Client: A tryptophan on one of the target's helices stands out at this site. The target is a tetratricopeptide repeat protein from Pectobacterium: MHTPDIVYHHANDFLSNFSVPMPKNADEFMGLIRQADNGNPDANWMLAVIYSQDKDYPKAIERYEKSIANKDIHQTTSMVNLGYIYKEKKEINKALELFERAGELGYYGGYQALGTSYLNGSGVEKDIAKAKTFFEKGSQLGCHECSWAINNWDAVVKNKAGY

The starting minibinder is: MNEKVKLALELLAASNEKAKKYAEKINEDEDLDSLTDEEVEEFISALFKFAMILSDSPSFILRMFGESLSNYAQKQLDEFEEKKKK

Predicted starting complex, target first:
Amino acid sequence: MHTPDIVYHHANDFLSNFSVPMPKNADEFMGLIRQADNGNPDANWMLAVIYSQDKDYPKAIERYEKSIANKDIHQTTSMVNLGYIYKEKKEINKALELFERAGELGYYGGYQALGTSYLNGSGVEKDIAKAKTFFEKGSQLGCHECSWAINNWDAVVKNKAGY
Amino acid sequence: MNEKVKLALELLAASNEKAKKYAEKINEDEDLDSLTDEEVEEFISALFKFAMILSDSPSFILRMFGESLSNYAQKQLDEFEEKKKK
């Protein structure tokens, strides 16, 4: 199931705190492109998110790769977001490499993504012990979900609540 | 209750029959004090489990939502554990 429209509409409010706001019309979107092409990392990252949401993966990949190559302020979130694009494209090894690079740079979202990949067997053989190790690394970096998972490991592994 | 949490409770109620009762009660009552300790624990568990599903989404927006939900769940867990010490 794709993202429900109601979730998408409400979730756009989560983007309101970026220094470059979500474009409301075509003129603002063209302005966002010009800002990104002139080197604004927030604009470049926002374009990547928009292209990814529209499933225009070639353009999203281009923008995320620019963020990573420039080592801008979105470098690690771009790695994780790009990793999920590769996961959608069934290029799992590229995804795992990006997640691990983000985690090694101190972003818990990389280790969280590795943990869920091995917990669910998403493109890799399910490996519960390895999943726990990555959740532990994420927890050490401040991931609340990771911390809860390792503290409730039996329930997480057995999926007792049916989630 | 902030809008991110309210949306999370609506999504939980729509996606999980087991948690729907608790999510609806919190939306109507606006706090957790009407729940027993066991109900609060079940609710916090449901929040984290739902957040884990959102965090595995290919959508960045849903992953951010999962993170916000985990932060809310952690706040509730901390408050619940603090009450137990008193």

Consultant: That tryptophan is target W148, which meets binder helix 3. Structures and binding changes here are computed, not measured in a lab. Substitutions are always in the binder, and the partners they touch are the target's. The parent is the best design so far.

Client: Binder N16 and A46 touch target Y163, M64 touches F14 and F18, and K18 has no steady partner. Would you expect N16->T, K18->F, A46->L and M64->Q to destabilise the complex?

Consultant: No, predicted stability stays about the same, and the parent stands. None of the new side chains holds a contact, but the binder shifts and its F65 reaches target A11, perhaps compensating.

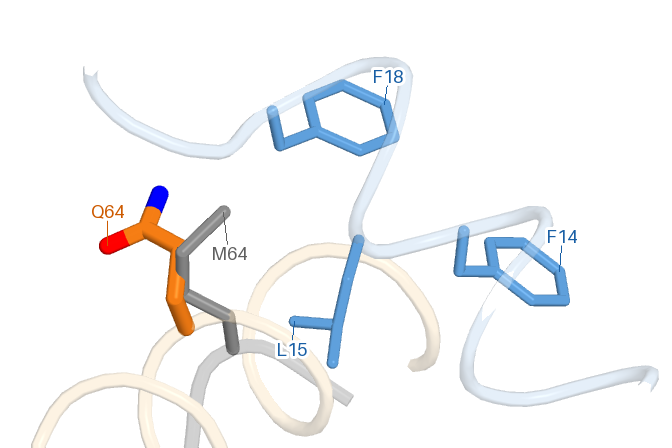
M64->Q beside target F14, L15 and F18, with the old side chain gray, the new orange and target residues blue. Each close-up shows one of several predicted models, with close polar atoms joined by dashes; the text follows the consensus of the predictions, so the two can differ.

Client: Binder L7 touches target H10, K49 touches W148 and Y163, and in helix 4, F60 touches W45, V49 and N81, and I61 touches A11. How do L7->V, K49->L, F60->P and I61->L alter recognition?

Consultant: Predicted recognition improves, making this the parent. V7 keeps H10, while L49 adds V156 and N159, plausibly because leucine suits that largely nonpolar patch. P60 meets V49, S52 and Q53. L61 meets L15, V49 and Q53, with a backbone hydrogen bond to Q53. No substitution earns sole credit.

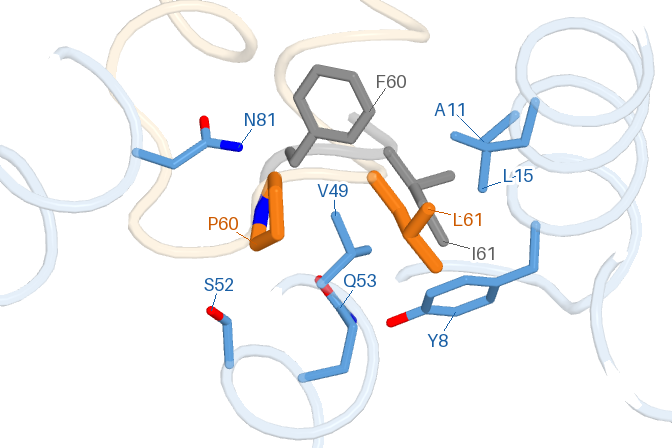
I61->L and F60->P near target L15, V49, S52 and Q53.

Client: In helix 3, S45 touches target W148, A46 grazes Y163 and A51 grazes E145. Loop residue P58 touches E88. How do S45->N, A46->S, A51->T and P58->D change affinity?

Consultant: They probably raise it in the prediction, and all four carry forward. N45 hydrogen-bonds to W148 and T51 to E145, while S46 has no partner. D58 forms a salt bridge with target K55, despite like-charged E88 nearby. The added polar pairings may explain the gain, though the binder also shifts.

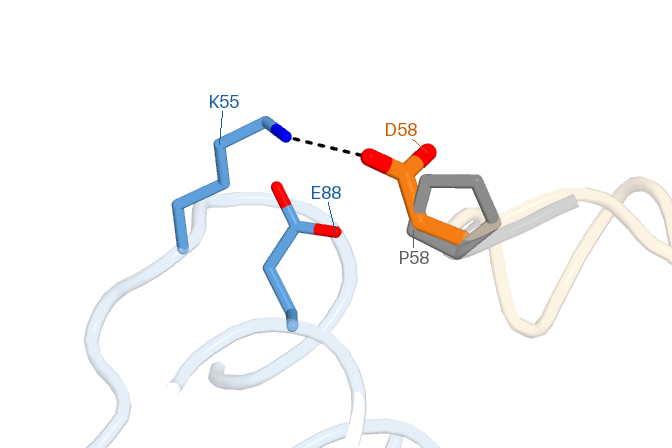
P58->D with target K55 and E88.

Client: Binder K6 touches target Y8, T51 bonds to E145, L61 meets V49 and Q53, and R63 holds N81 and Y84. Suppose K6->I, T51->R, L61->N and R63->H were present. Would this be a poorer binder?

Consultant: Yes, it is predicted to be far poorer. R51 forms a salt bridge with E145 and H63 keeps both partners, but I6 loses Y8 and N61 loses V49. Lost packing and a shifted binder may outweigh the new charge pair.

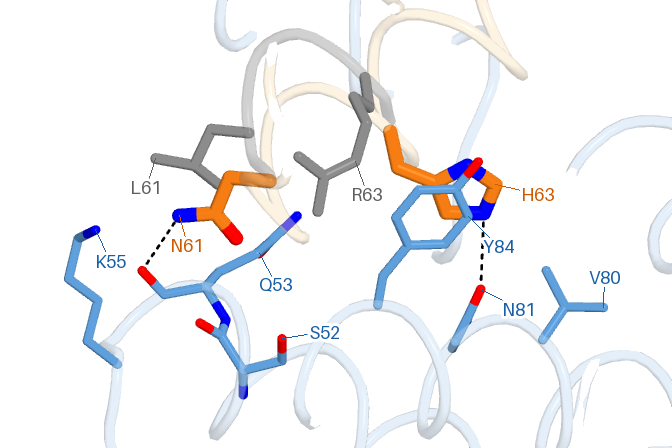
L61->N and R63->H near target Q53, N81 and Y84, with the old binder laid onto the new pose.

Client: Binder N2 bonds to target N12, and K18 now bonds to N159. L61 meets V49 and Q53, and F65 covers V7, H10, A11 and F14. Would N2->H, K18->S, L61->N and F65->E destabilise the complex?

Consultant: Yes, the modelled complex is likely destabilised. N61 keeps only Q53, and the others lose their partners. Glutamate probably suits the mostly nonpolar surface under F65 badly.

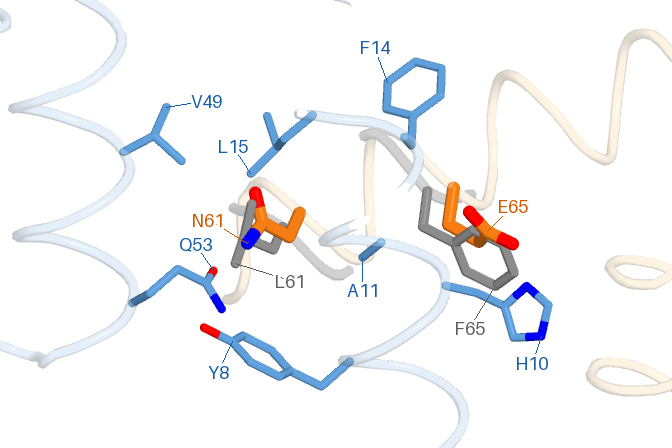
L61->N and F65->E near target H10, A11, F14, V49 and Q53.

Client: In helix 1, K6 touches target Y8 and E10 touches M1. In the loop, S57 grazes Y84 and D58 pairs with K55. How do K6->R, E10->L, S57->I and D58->N alter recognition?

Consultant: Predicted recognition worsens. N58 hydrogen-bonds to target Y57 and E88, but a neutral amide cannot keep the salt bridge. That may contribute, as may the other three losing contact.

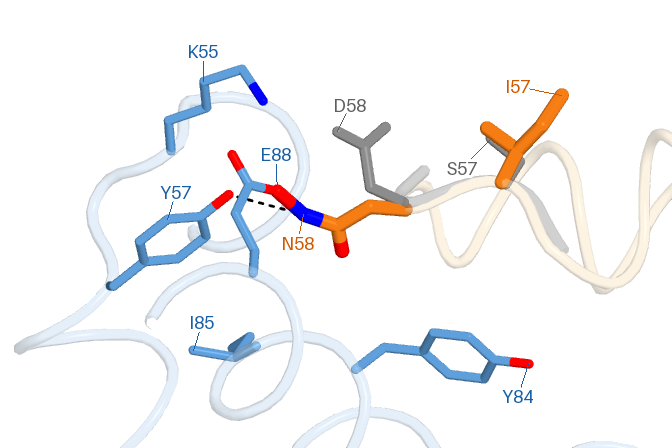
D58->N and S57->I near target K55, Y57, Y84 and E88.

Client: Binder M1 touches target M22, E30 touches I6, I53 touches Y163, and L61 meets V49 and Q53. How do M1->Y, E30->V, I53->L and L61->Q change affinity?

Consultant: Predicted affinity falls. Y1 moves to Y8, A11 and N12, V30 makes a backbone bond to H2, and L53 keeps Y163. Q61 bonds to Q53 but loses V49, as asparagine does, suggesting this position needs a nonpolar side chain.

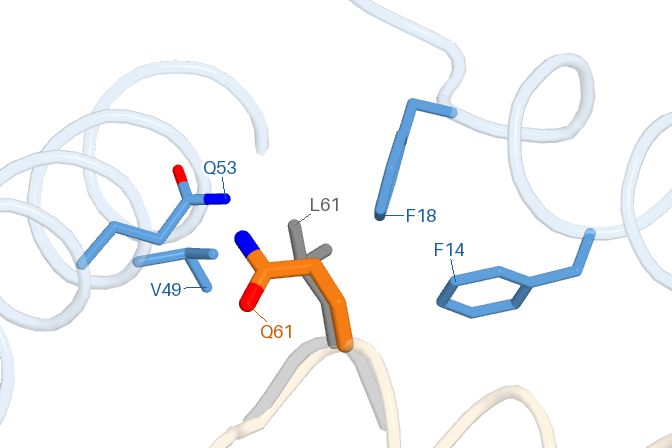
L61->Q near target V49 and Q53.

Client: Binder L9 grazes target T3 and V7. In helix 3, F48 spans H144, E145 and W148, I53 touches Y163, and D56 holds K87, T116 and N120. With L9->M, F48->L, I53->L and D56->E, would binding be poorer?

Consultant: Yes, far poorer by prediction. M9 gains packing and L53 keeps Y163, but L48 retains only W148, and E56 only T116. Leucine probably covers less than the ring, and glutamate may be too long for aspartate's polar partners.

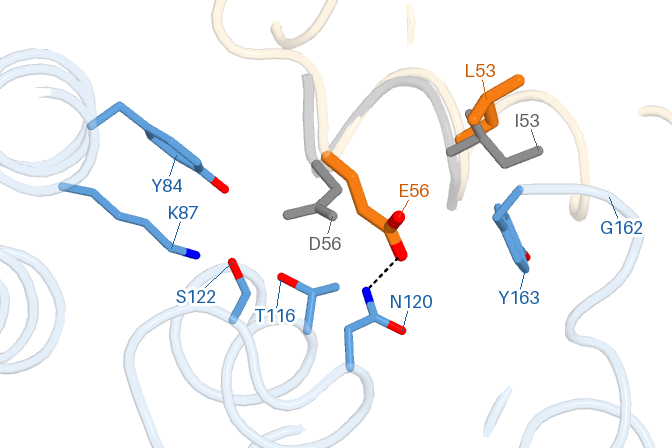
D56->E and I53->L near target K87, T116, N120 and Y163.

Client: Binder K4 touches target M22 and pairs with D54, I53 touches Y163, S68 touches F14, and F80 has no partner. Would K4->L, I53->K, S68->A and F80->L destabilise the complex?

Consultant: No, computed stability is about the same, so the parent stays. K53 still meets Y163, L4 and A68 only brush F14, and L80 remains free. The salt bridge to D54 appears dispensable here.

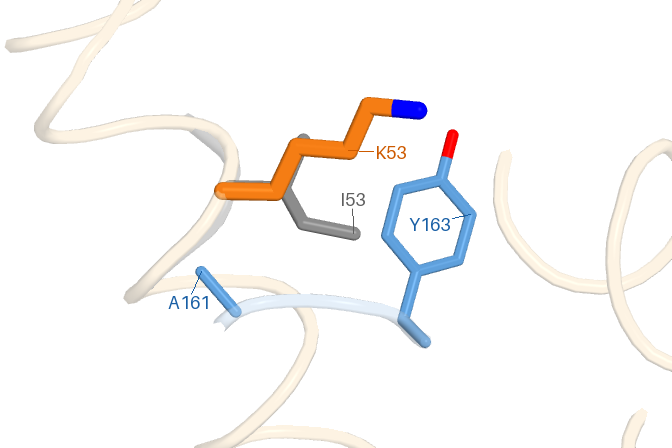
I53->K near target A161 and Y163.

Client: In helix 2, K18 and Y22 bond to target N159. In helix 4, R63 holds N81 and Y84, and M64 now covers F14, F18, W45 and V49. How do K18->M, Y22->F, R63->Y and M64->V alter recognition?

Consultant: Predicted recognition worsens sharply. M18 and F22 lack the polar groups that bonded to N159. Y63 trades N81 for V80, G109 and Q112, and shorter V64 keeps only F14 and W45. Any of these may matter, though an earlier variant tolerates glutamine at 64.

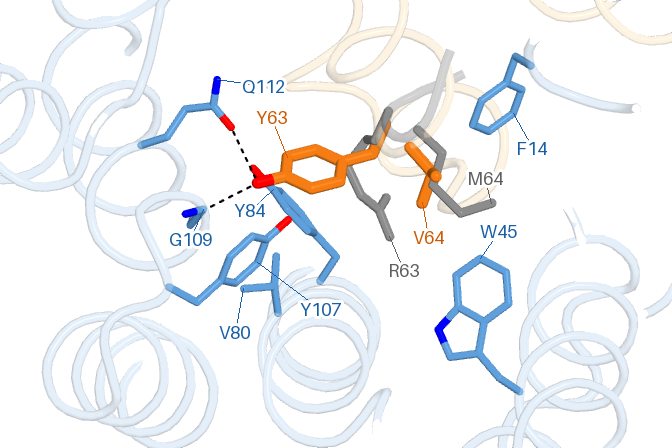
R63->Y and M64->V near target F14, W45, Y84, G109 and Q112.

Client: Binder A14 grazes target M1, N27 touches P4, E30 touches I6, and F48 spans H144, E145 and W148. How do A14->L, N27->H, E30->D and F48->A change affinity?

Consultant: They are expected to lower it greatly. L14 has no partner, H27 and D30 merely brush the target's N-terminus, and A48 keeps only W148. Both variants that shrink F48 fare very badly, which implicates the ring without isolating it.

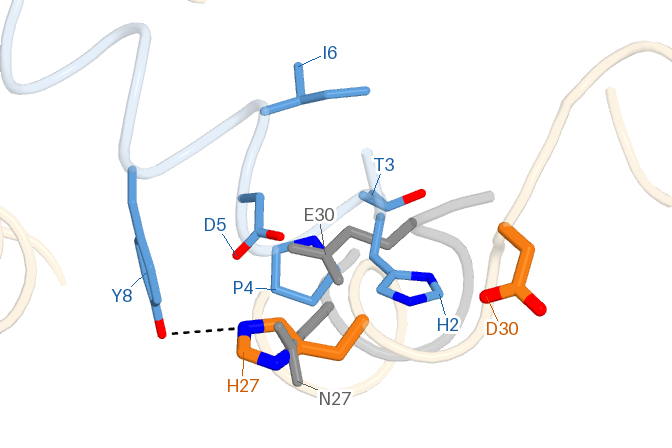
N27->H and E30->D near target T3, P4, D5 and I6.

Client: Binder N45 bonds to target W148, T51 to E145 and R63 to N81, while Y72 touches H10. Suppose N45->F, T51->Y, R63->S and Y72->H were present. Would binding be poorer?

Consultant: Yes, far poorer in the prediction. The binder cannot be placed reliably, so there are no contacts to explain why.

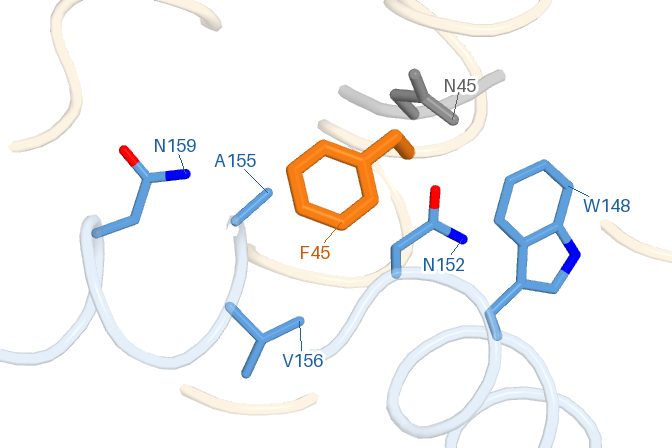
N45->F near target W148, N152 and V156.

Client: Binder I26 grazes target I6 and V7, and N27 touches P4. D56 holds K87, T116 and N120, and F65 covers V7, H10, A11 and F14. Would I26->N, N27->D, D56->I and F65->L destabilise the complex?

Consultant: Yes, destabilisation is predicted. N26 and D27 make no lasting contact, I56 keeps only T116, and L65 only A11 and F14. Losing aspartate's polar bonds and the ring's reach probably contributes.

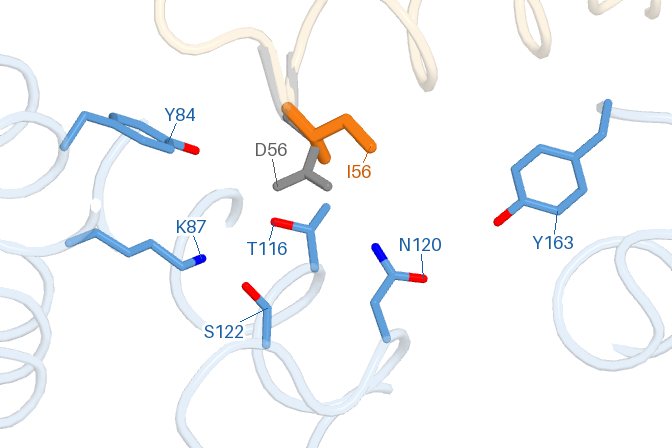
D56->I near target K87, T116 and N120.

Client: Binder L9 grazes target T3 and V7, A13 touches M1, E24 has no partner, and E67 in helix 4 bonds to Y108. How do L9->M, A13->K, E24->A and E67->K alter recognition?

Consultant: Modelled recognition worsens. K67 bonds to Q112 instead, and the others hold nothing. The binder shifts and its T51 lets go of E145, so the cost may be indirect.

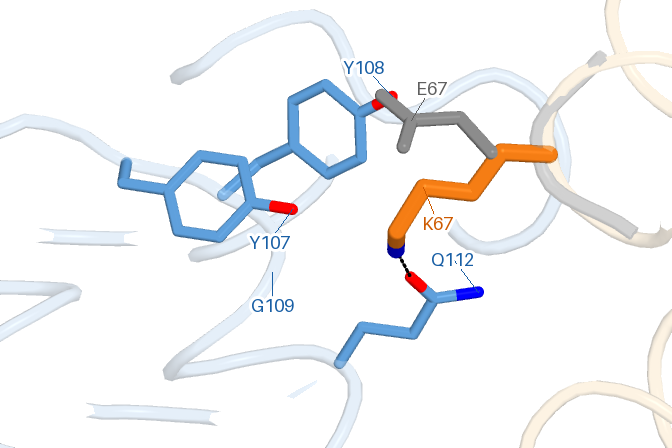
E67->K near target Y108 and Q112.

Client: Binder K4 meets target M22 and D54, S55 bonds to Y84 and E145, Q74 touches H144, and L77 grazes W148. How do K4->Q, S55->K, Q74->A and L77->Y change affinity?

Consultant: Predicted affinity drops. Q4 and Y77 lose contact, while A74 keeps H144. Binder K55 keeps the backbone bond to Y84 and forms a salt bridge with E145, but T51 loses its bond there, perhaps through crowding.

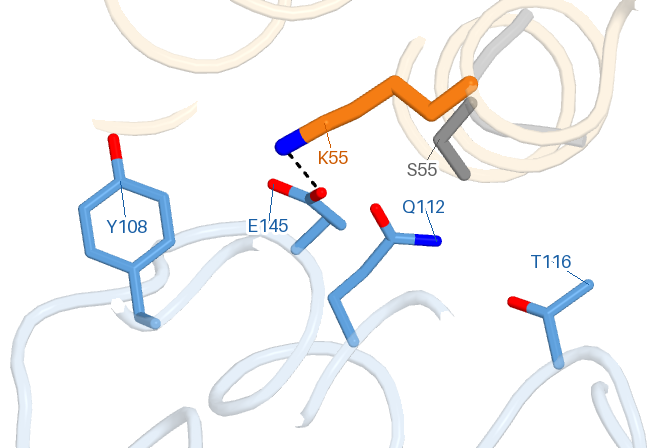
S55->K near target Q112, T116 and E145.

Client: Which design comes out best?

Consultant: The third variant, which also carries the second's substitutions and has a confidently predicted interface: MNEKVKVALELLAASNEKAKKYAEKINEDEDLDSLTDEEVEEFINSLFLFTMILSDSDSPLLRMFGESLSNYAQKQLDEFEEKKKK

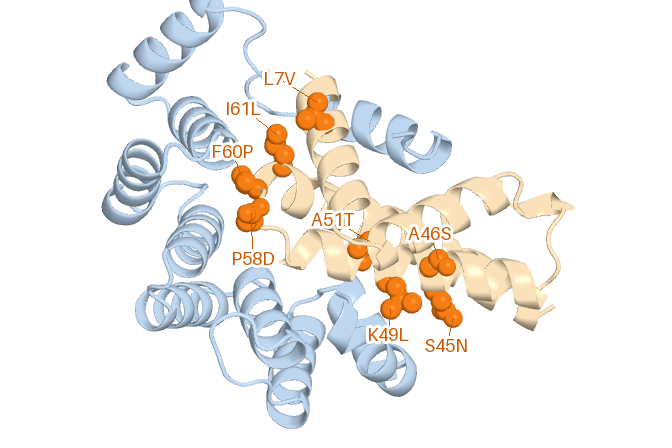
The final complex, target pale blue and binder pale orange, with side chains that differ from the start as orange spheres.

Client: What does this target want from a binder?

Consultant: Substitutions come in groups, so single preferences are inferences. Around target W148, the predictions favor aromatic F48 and nonpolar L49 and M52. Across target V49 and F14, they favor P60, nonpolar L61 and aromatic F65.

Among polar binder residues, they favor N45 for W148, small hydroxyls at 51 and 55 for E145, D56 for K87 and N120, D58 for K55, and R63 for N81 and Y84. Position 53 appears more tolerant. They disfavor shrinking either ring, amides at 61, replacing D56 or R63, and long basic side chains aimed at E145.